# Reading a nanobody interface on a DUF6705 domain, one edit at a time

The target is a DUF6705 domain-containing protein from Bacteroidaceae. The binder is a nanobody of 119 residues, numbered here straight along the chain rather than by an antibody scheme. All structures and outcomes below are computed; no experiment has confirmed any of them.

Target sequence: MKRIEFVLCLFFISTVSFAQKEIAPTKNLDAYIGTWMYQSNDTIFKIVLKKGYAEDQHMIINGLMGGYFLSVKGIIVENYFSIRDTIWHLDKKKGTQDFSIWASNNATSLDYIDPNRVGVLFYDQRKKHFGGKGILGGKILLLSSDKIRWHLDEKLGLALEEPDEYTELIGFSVPSDVIMTKEKEQ

Starting binder sequence: QVKLQESGGGLVQPGESLTLSCAVSVRFFGLYALGWYRQAPGKQREMVASIYNGGNTVYLDSVKGRFTVSRDNTKNTVKLQMNSLKPEDTAIYYCNARLFTRDGSDEYWGQGTQVTVSS

Co-folded model of the target and the binder:
């Protein structure tokens, strides 16, 4: 029994080999972490952003995973604040992620990364743009430590195929260009 | 329908250069991660170079410094510049496009183009 255990230990150590992954550069992602709110009249819109990463076999991309909340006239219309998994496995055929917001600034030029801007992939849960594959053209601008601009653009999506396969959806089910204020932690 | 068409393969001598090109028929070309893979006879297909939606690149170790991947979002093309070619670079080269979604990934392949490096 002791001889078998010793041989198994040596065999497992000698057969493990891992390729290193490249890490895409990003800047200032921590400044976006938290809950952000917009309120106008009887509409309350919030987003929550957490640190996470996307990966495949060769690359790691640091980013922000998030969800959103919408109430209108005191009625909760959408609540997607619960984010259970902060790792996005890019090469899996079936994902288990439940985020509605992915954001990063690795999508800029290799020579420059603006620390005050992240590009946004947004999954509108009531308006399923591009067959539910999301809108890629959104952005968040960091205006100060407690203010952001949330901006969505439905014309820049993840279109896979010819335009007639997707019904063009105009607008969003959430505010699409607003200044949001960081909520204080309780 | 996503279609990928490679061109630029051929027969060359060691130390020479080739440029592979892939035309990608998609509505928003800049939304894909693109790559070049190769398969030599009797071997597994391997990643040679990938260029992600943010412009970041990854290379197979044996081609670093010799090969350069680039993309042109206005012409919907991805290119592989292959310099200082060696006989071990002989393979069928495939263009690859990946669309990343939270619910999984879609992956598309070209038909392949032969690169042969011989003395």
């Amino acid at each position: 029994m002791k001889r078998i255990e010793f041989v198994l230990c040596l065999f497992f150590i000698s057969t493990v080999s891992f390729a290193q992954k490249e890490i895409a550069p990003t800047k200032n992602l921590d400044a976006y972490i938290g809950t952000w709110m917009y309120q106008s009249n009887d509409t309350i819109f919030k987003i929550v952003l957490k640190k996470g990463y996307a990966e495949d076999q060769h690359m790691i991309i640091n980013g922000l995973m998030g969800g959103y909340f919408l109430s209108v006239k005191g009625i909760i219309v959408e609540n997607y604040f619960s984010i259970r998994d902060t790792i996005w496995h890019l090469d899996k055929k079936k994902g288990t992620q439940d985020f509605s917001i992915w954001a990063s600034n690795n999508a800029t030029s290799l020579d420059y990364i603006d620390p005050n801007r992240v590009g946004v992939l947004f999954y509108d849960q009531r308006k399923k743009h591009f067959g539910g594959k999301g809108i890629l053209g959104g952005k968040i601008l960091l205006l100060s430590s407690d203010k952001i601009r949330w901006h969505l653009d439905e014309k820049l999506g993840l279109a896979l195929e010819e335009p007639d396969e997707y019904t063009e959806l105009i607008g969003f089910s959430v505010p699409s260009d607003v200044i949001m204020t960081k909520e204080k932690e309780q | 329908q996503v279609k990928l068409q490679e061109s630029g393969g051929g027969l060359v001598q060691p130390g020479e250069s080739l440029t592979l090109s892939c035309a990608v028929s998609v509505r928003f070309f800049g939304l894909y991660a693109l790559g070049w893979y190769r398969q030599a006879p009797g071997k597994q297909r391997e990643m040679v170079a990938s260029i992600y939606n943010g412009g970041n690149t990854v290379y197979l170790d044996s081609v670093k410094g010799r090969f350069t991947v680039s993309r042109d979002n206005t012409k919907n093309t991805v290119k592989l510049q292959m310099n200082s070619l060696k006989p071990e670079d002989t393979a069928i080269y495939y263009c690859n496009a990946r669309l990343f979604t939270r619910d999984g990934s879609d992956e598309y392949w070209g038909q392949g183009t032969q690169v042969t490096v011989s003395s």

In the starting model, CDR3 does much of the work. The binder's Arg98 forms a salt bridge with target Asp56, Phe100 rests on Trp88 and Leu90, and Arg102 reaches Gln97, Phe99 and Tyr123. Asp103 and Ser105 pair through their backbones with Gly95 and Lys92, while Asp106 forms a salt bridge with Lys133. From CDR2, Tyr52 hydrogen-bonds to Asp56 and packs against it and Met59. CDR1 adds Phe28 on Ala159 and Leu31 on Leu136.

Each variant is compared with the parent sequence, meaning the best design so far. An edit is carried forward only if its variant is predicted to beat that parent.

## 1. G55I in CDR2

Q: Does the G55I variant represent an improvement in binding to the target?

A: Yes, a plain improvement is predicted, and Ile55 joins the parent sequence. Gly55 has no lasting contact with the target, whereas Ile55 packs on target Leu110. A likely reason is that a greasy side chain now covers a greasy neighbor. Phe28 and Val2 also gain contact with Leu160, though Phe100 loses its packing on Trp88.

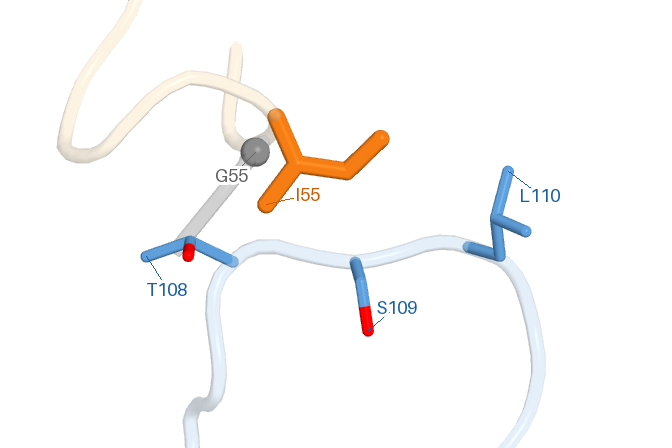
Close-up of G55I, with the old side chain in gray, the new one in orange and target residues Thr108, Ser109 and Leu110 in blue. The close-ups each come from a single predicted structure, whose polar contacts are dashed; the text counts only contacts that most of the models share.

## 2. L31M, I55G and N56S across CDR1 and CDR2

Q: Imagine a binder that differs from the parent sequence only by L31M, I55G and N56S. How would its affinity for the target compare?

A: Lower affinity is predicted, by a plain margin, so the parent sequence stands. Gly55 all but loses Leu110. Asn56 packs on Ala24 and Met59 and hydrogen-bonds to Asn106; Ser56 keeps only Met59. Leu31 touches Ile61, Trp88 and Trp102, while Met31 packs on Leu136 instead. The lost nonpolar cover at position 55 probably contributes, but the three edits cannot be separated here.

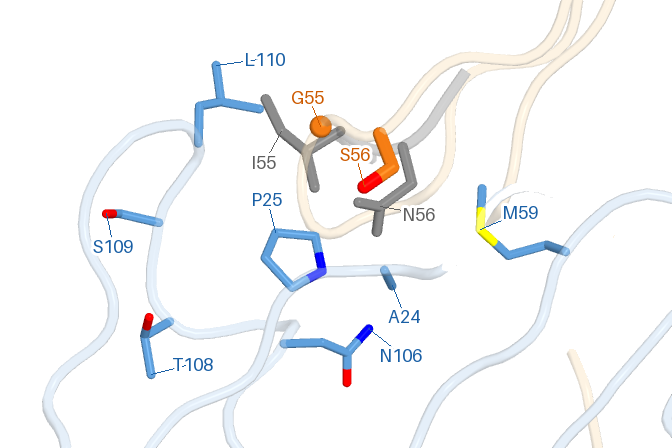
Close-up of I55G and N56S beside target residues including Ala24, Met59, Asn106 and Leu110.

## 3. G104E in CDR3

Q: Would G104E likely compromise the hold of the binder on the target?

A: Yes, severely, according to the prediction; the parent sequence is kept. Gly104 lies lightly against target Lys92, Lys93, Lys94 and Gly95. A negative charge might look welcome beside three lysines, yet Glu104 finds no lasting contact and the whole binder is modelled in a different position. Perhaps the spot is too tight for a side chain of that size.

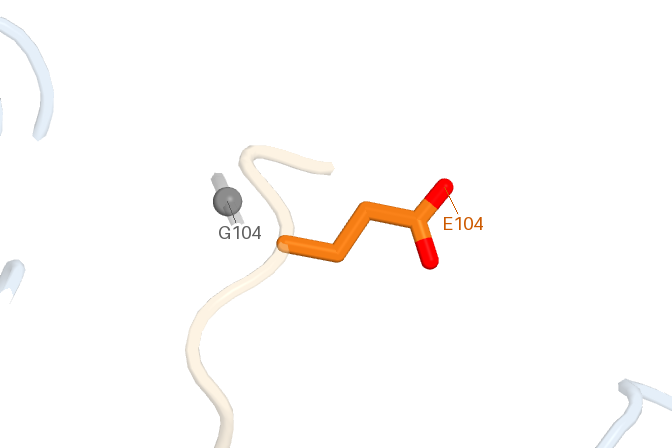
Close-up of G104E, with the old binder laid onto the new pose and no target residue close enough to be drawn.

## 4. R98M, L99G and D106E in CDR3

Q: Does the variant with R98M, L99G and D106E represent an improvement in binding to the target?

A: No, a large regression is predicted, and none of the edits is kept. Arg98 loses its salt bridge with Asp56, since uncharged Met98 cannot form one; that is a probable part of the damage. Gly99 gives up the packing of Leu99 on Ala159 and Leu160. Glu106 keeps the negative charge of Asp106 but not its salt bridge with Lys133. The binder also settles in a different pose, so the individual shares stay unknown.

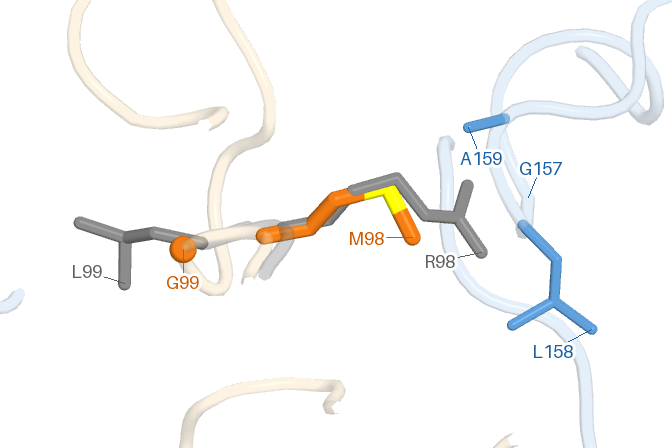
Close-up of R98M and L99G, with the old binder laid onto the new pose near target residues Gly157, Leu158 and Ala159.

## 5. R27T in CDR1

Q: Imagine a binder that differs from the parent sequence only by R27T. How would its affinity for the target compare?

A: Comparable affinity is predicted, so Arg27 stays in the parent sequence. Arg27 meets target Glu161 through a backbone-to-backbone hydrogen bond, which Thr27 loses, leaving only light contact with Leu158, Ala159 and Leu160. Nearby, Phe29 gains packing on Leu156 and Leu160, while Val2, Phe28 and Leu99 let go of Leu160. These nonpolar gains and losses may roughly cancel.

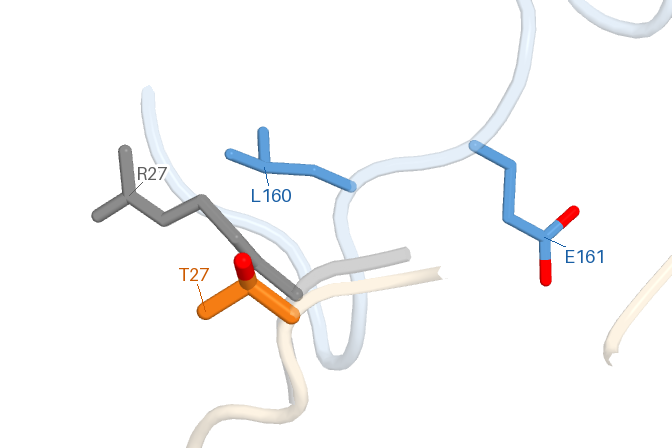
Close-up of R27T beside target residues Leu160 and Glu161.

## 6. F29M and L31N in CDR1, D106Y in CDR3

Q: Would F29M, L31N and D106Y together likely compromise the hold of the binder on the target?

A: Unlikely; the hold is predicted to tighten plainly, and all three edits enter the parent sequence. Phe29 trades a backbone bond to Ala159 and packing on Glu161 for Met29 on Leu156. Asn31 keeps Trp88 but drops Ile61 and Trp102. Asp106 gives up its salt bridge with Lys133, and Tyr106 packs on both Lys133 and Leu160. That broad aromatic surface may help, though no single edit can claim the gain. Elsewhere, Lys64 forms a salt bridge with Glu22, and Phe100 returns to Trp88.

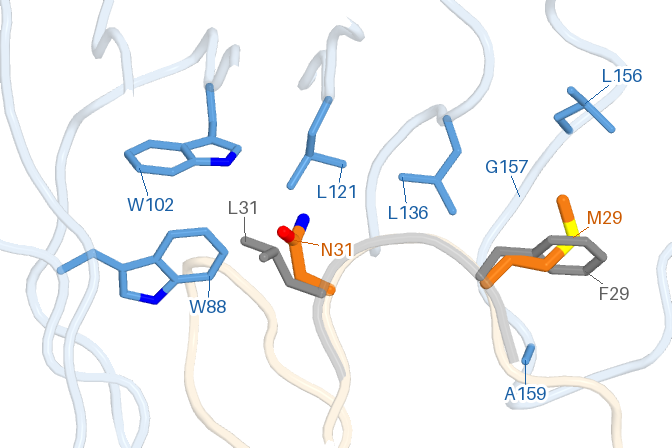
Close-up of F29M and L31N beside target residues including Trp88, Trp102, Leu136 and Leu156.

## 7. T57V in CDR2

Q: Does the T57V variant represent an improvement in binding to the target?

A: No; predicted binding is neither better nor worse, and the parent sequence keeps Thr57. Thr57 only grazes target Glu22 and Met59, and Val57 has no lasting contact. A side chain that gives so little probably has little to lose. Neighboring Val58 does lose its packing on His58 and Met59, without a visible cost overall.

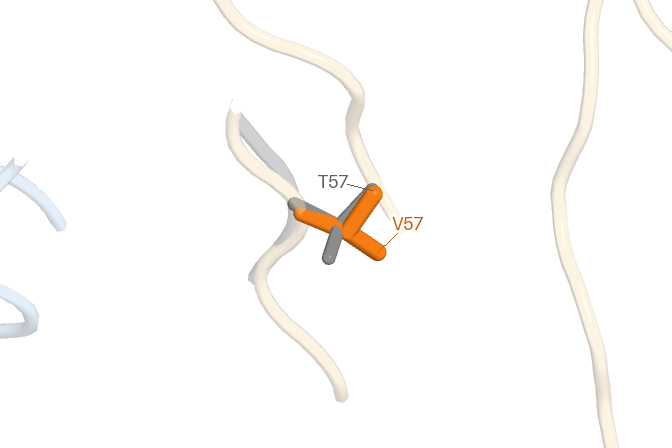
Close-up of T57V, with no target residue close enough to be drawn.

## 8. N31P, V58I and T101G across all three loops

Q: Imagine a binder that differs from the parent sequence only by N31P, V58I and T101G. How would its affinity for the target compare?

A: Far lower affinity is predicted, and the parent sequence is unchanged. Yet Pro31 still packs on Trp88, and Gly101 keeps the hydrogen bond that Thr101 makes from its backbone to Trp88. Ile58 holds Glu22 and Met59, losing only His58. These contacts do not explain so large a drop, and the edits were not tested apart.

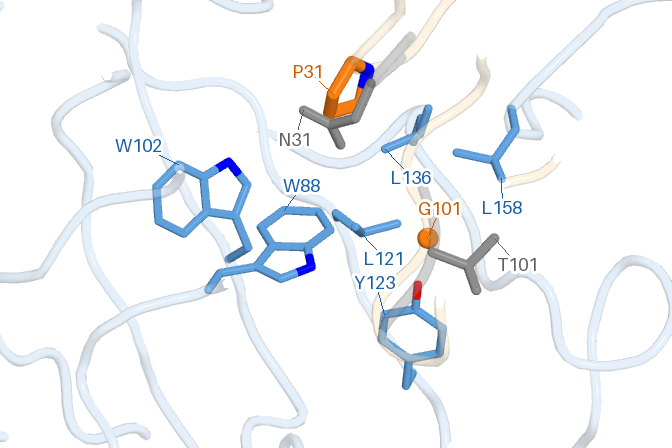
Close-up of N31P and T101G beside target residues including Trp88, Trp102, Tyr123 and Leu136.

## 9. Y52G in CDR2, L99V and T101S in CDR3

Q: Would Y52G, L99V and T101S likely compromise the hold of the binder on the target?

A: Yes, heavily, by prediction; the parent sequence remains. Tyr52 hydrogen-bonds to Asp56 and packs on Asp56 and Met59, Leu99 covers Leu158 and Leu160, and Thr101 bonds to Trp88 through its backbone. The variant's placement is too uncertain for its new contacts to be read. Gly52 has neither ring nor hydroxyl to replace what Tyr52 offers, a plausible but unproven share of the loss.

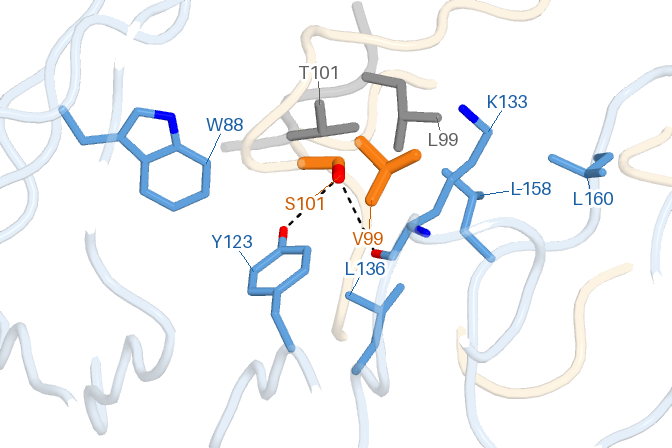
Close-up of L99V and T101S beside target residues including Trp88, Lys133, Leu158 and Leu160.

## 10. N31S in CDR1, D103R and G104D in CDR3

Q: Does the variant with N31S, D103R and G104D represent an improvement in binding to the target?

A: No, a plain regression is predicted, and the parent sequence carries on. Arg103 keeps the backbone pairing that Asp103 makes with Gly95, and Asp104 stays lightly against Lys92, Lys93 and Lys94. Ser31 merely grazes Trp88 and Trp102, where Asn31 packs on Trp88. Ser105 loses its backbone pairing with Lys92. One possible factor is charge: D103R brings a positive side chain to a stretch rich in lysine.

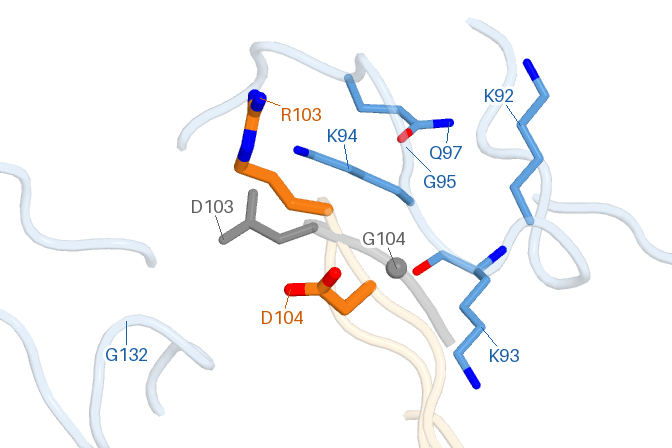
Close-up of D103R and G104D beside target residues including Lys92, Lys93, Lys94 and Gly95.

## 11. Y52I in CDR2

Q: Imagine a binder that differs from the parent sequence only by Y52I. How would its affinity for the target compare?

A: Far lower affinity is predicted, so Tyr52 stays. This edit stands alone, which makes it informative. Ile52 packs on Met59 and Ile61 but loses both the hydrogen bond to Asp56 and the packing there. The likely reason is polarity: a purely nonpolar side chain cannot answer the charged Asp56.

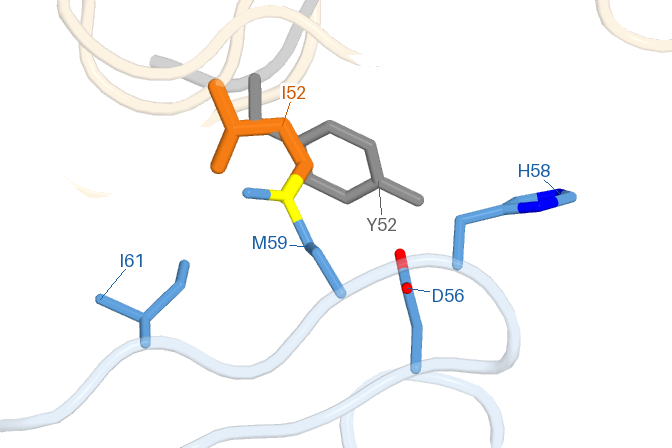
Close-up of Y52I beside target residues Asp56, His58, Met59 and Ile61.

## 12. F28Y in CDR1, Y52N in CDR2, F100I in CDR3

Q: Would F28Y, Y52N and F100I likely compromise the hold of the binder on the target?

A: Yes, a large loss is predicted, and the parent sequence holds. Phe28 only brushes Ala159, but Tyr52 serves Asp56 and Met59, and Phe100 packs on Trp88 and Leu90. No trustworthy placement emerges for the variant, so its contacts are unknown. Asn52 is polar but small and lacks a ring, which may leave Met59 poorly covered; the effect of F100I cannot be isolated.

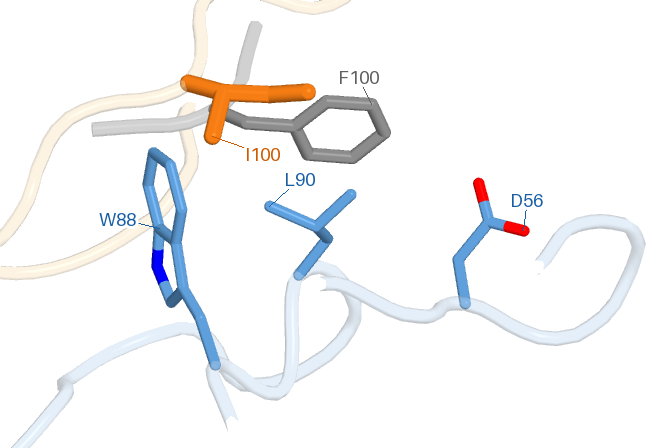
Close-up of F100I beside target residues Asp56, Trp88 and Leu90.

## 13. F28I in CDR1, Y52Q in CDR2, R102Y in CDR3

Q: Does the variant with F28I, Y52Q and R102Y represent an improvement in binding to the target?

A: No, a large regression is predicted, leaving the parent sequence as it was. Arg102 packs on Gln97, Phe99 and Tyr123; its side chain hydrogen-bonds to the backbone of Phe99, and its own backbone bonds to Tyr123. Again the modelled placement is too doubtful to show what replaces these contacts. Tyr102 lacks arginine's positive charge and Gln52 lacks an aromatic ring, so either could contribute.

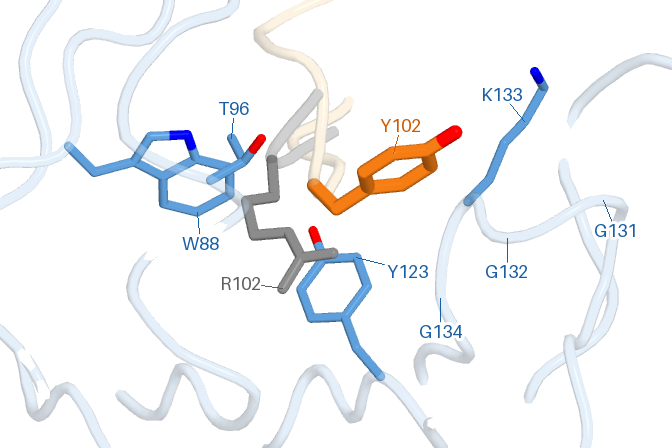
Close-up of R102Y beside target residues including Trp88, Thr96, Tyr123 and Lys133.

## 14. T57R in CDR2

Q: Imagine a binder that differs from the parent sequence only by T57R. How would its affinity for the target compare?

A: Roughly unchanged affinity is predicted, and Thr57 is retained. Even a long, charged Arg57 finds no lasting partner, and the light touch of Thr57 on Glu22 and Met59 disappears. Val58 lets go of Met59. The side chain at position 57 probably sits too far from the target to matter much.

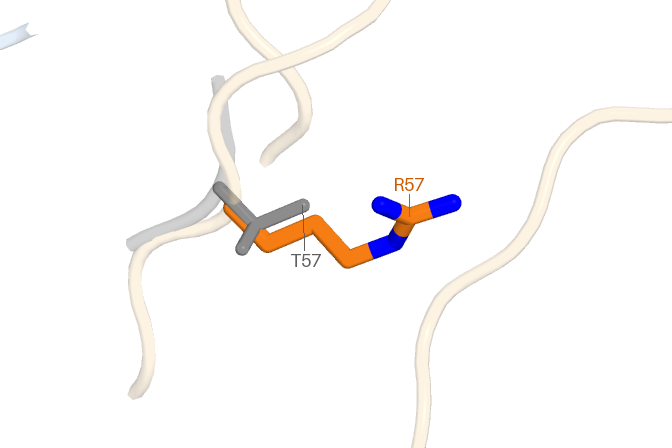
Close-up of T57R, with no target residue close enough to be drawn.

## 15. Y52F in CDR2, L99P and D103G in CDR3

Q: Would Y52F, L99P and D103G likely compromise the hold of the binder on the target?

A: Yes, badly, by prediction; the parent sequence survives intact. Phe52 still packs on Asp56 and Met59 but, without a hydroxyl, loses the hydrogen bond to Asp56, a likely part of the cost. Pro99 leaves Leu158 and Leu160, and Gly103 loses its backbone pairing with Gly95. The pose shifts, and Lys64 drops its salt bridge with Glu22. The blame cannot be divided among the edits.

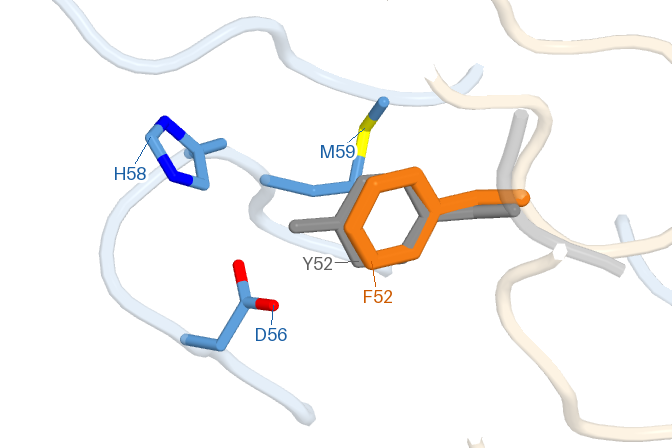
Close-up of Y52F beside target residues Asp56, His58 and Met59.

## The best design and what this target wants

The best design carries F29M, L31N, G55I and D106Y, and is predicted to bind far better than the starting sequence.

Final binder sequence: QVKLQESGGGLVQPGESLTLSCAVSVRFMGNYALGWYRQAPGKQREMVASIYNGINTVYLDSVKGRFTVSRDNTKNTVKLQMNSLKPEDTAIYYCNARLFTRDGSYEYWGQGTQVTVSS

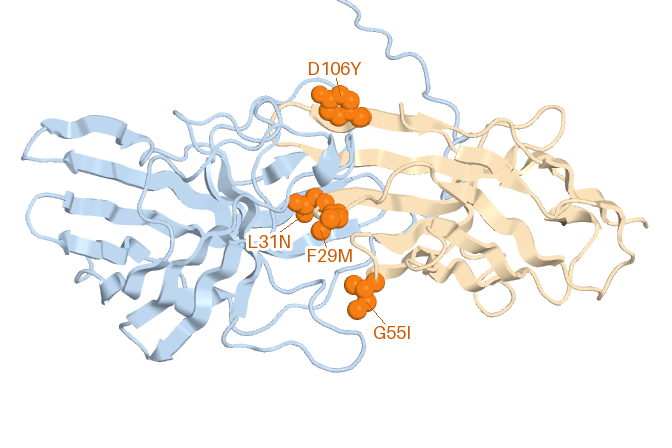
The whole final complex, with the target in pale blue, the binder in pale orange and the side chains that differ from the start as orange spheres.

The predictions favor a binder that meets Asp56 with both charge and an aromatic hydroxyl. Tyr52 is the best-supported position: Ile52 alone is costly, and every variant that replaces Tyr52 fares far worse. Arg98 supplies the salt bridge to Asp56, though its loss was seen only alongside other edits.

Position 55 favors a nonpolar side chain such as isoleucine, near Leu110. Position 106 seems to suit tyrosine, against Lys133 and Leu160, but that gain came with Met29 and Asn31. Phe100 on Trp88 and Leu90, Leu99 on Leu158 and Leu160, and Arg102 around Phe99 and Tyr123 look worth keeping, with less certainty because their edits were always combined.

Near Lys92 to Gly95, the safest choice is to keep Gly104: Glu104 alone is predicted to be very harmful, despite the lysines. Added positive charge at position 103 is also best avoided, though that evidence is mixed with other edits. Position 57 tolerates change, as did position 27 in the earlier parent, so neither is a promising place to seek large gains.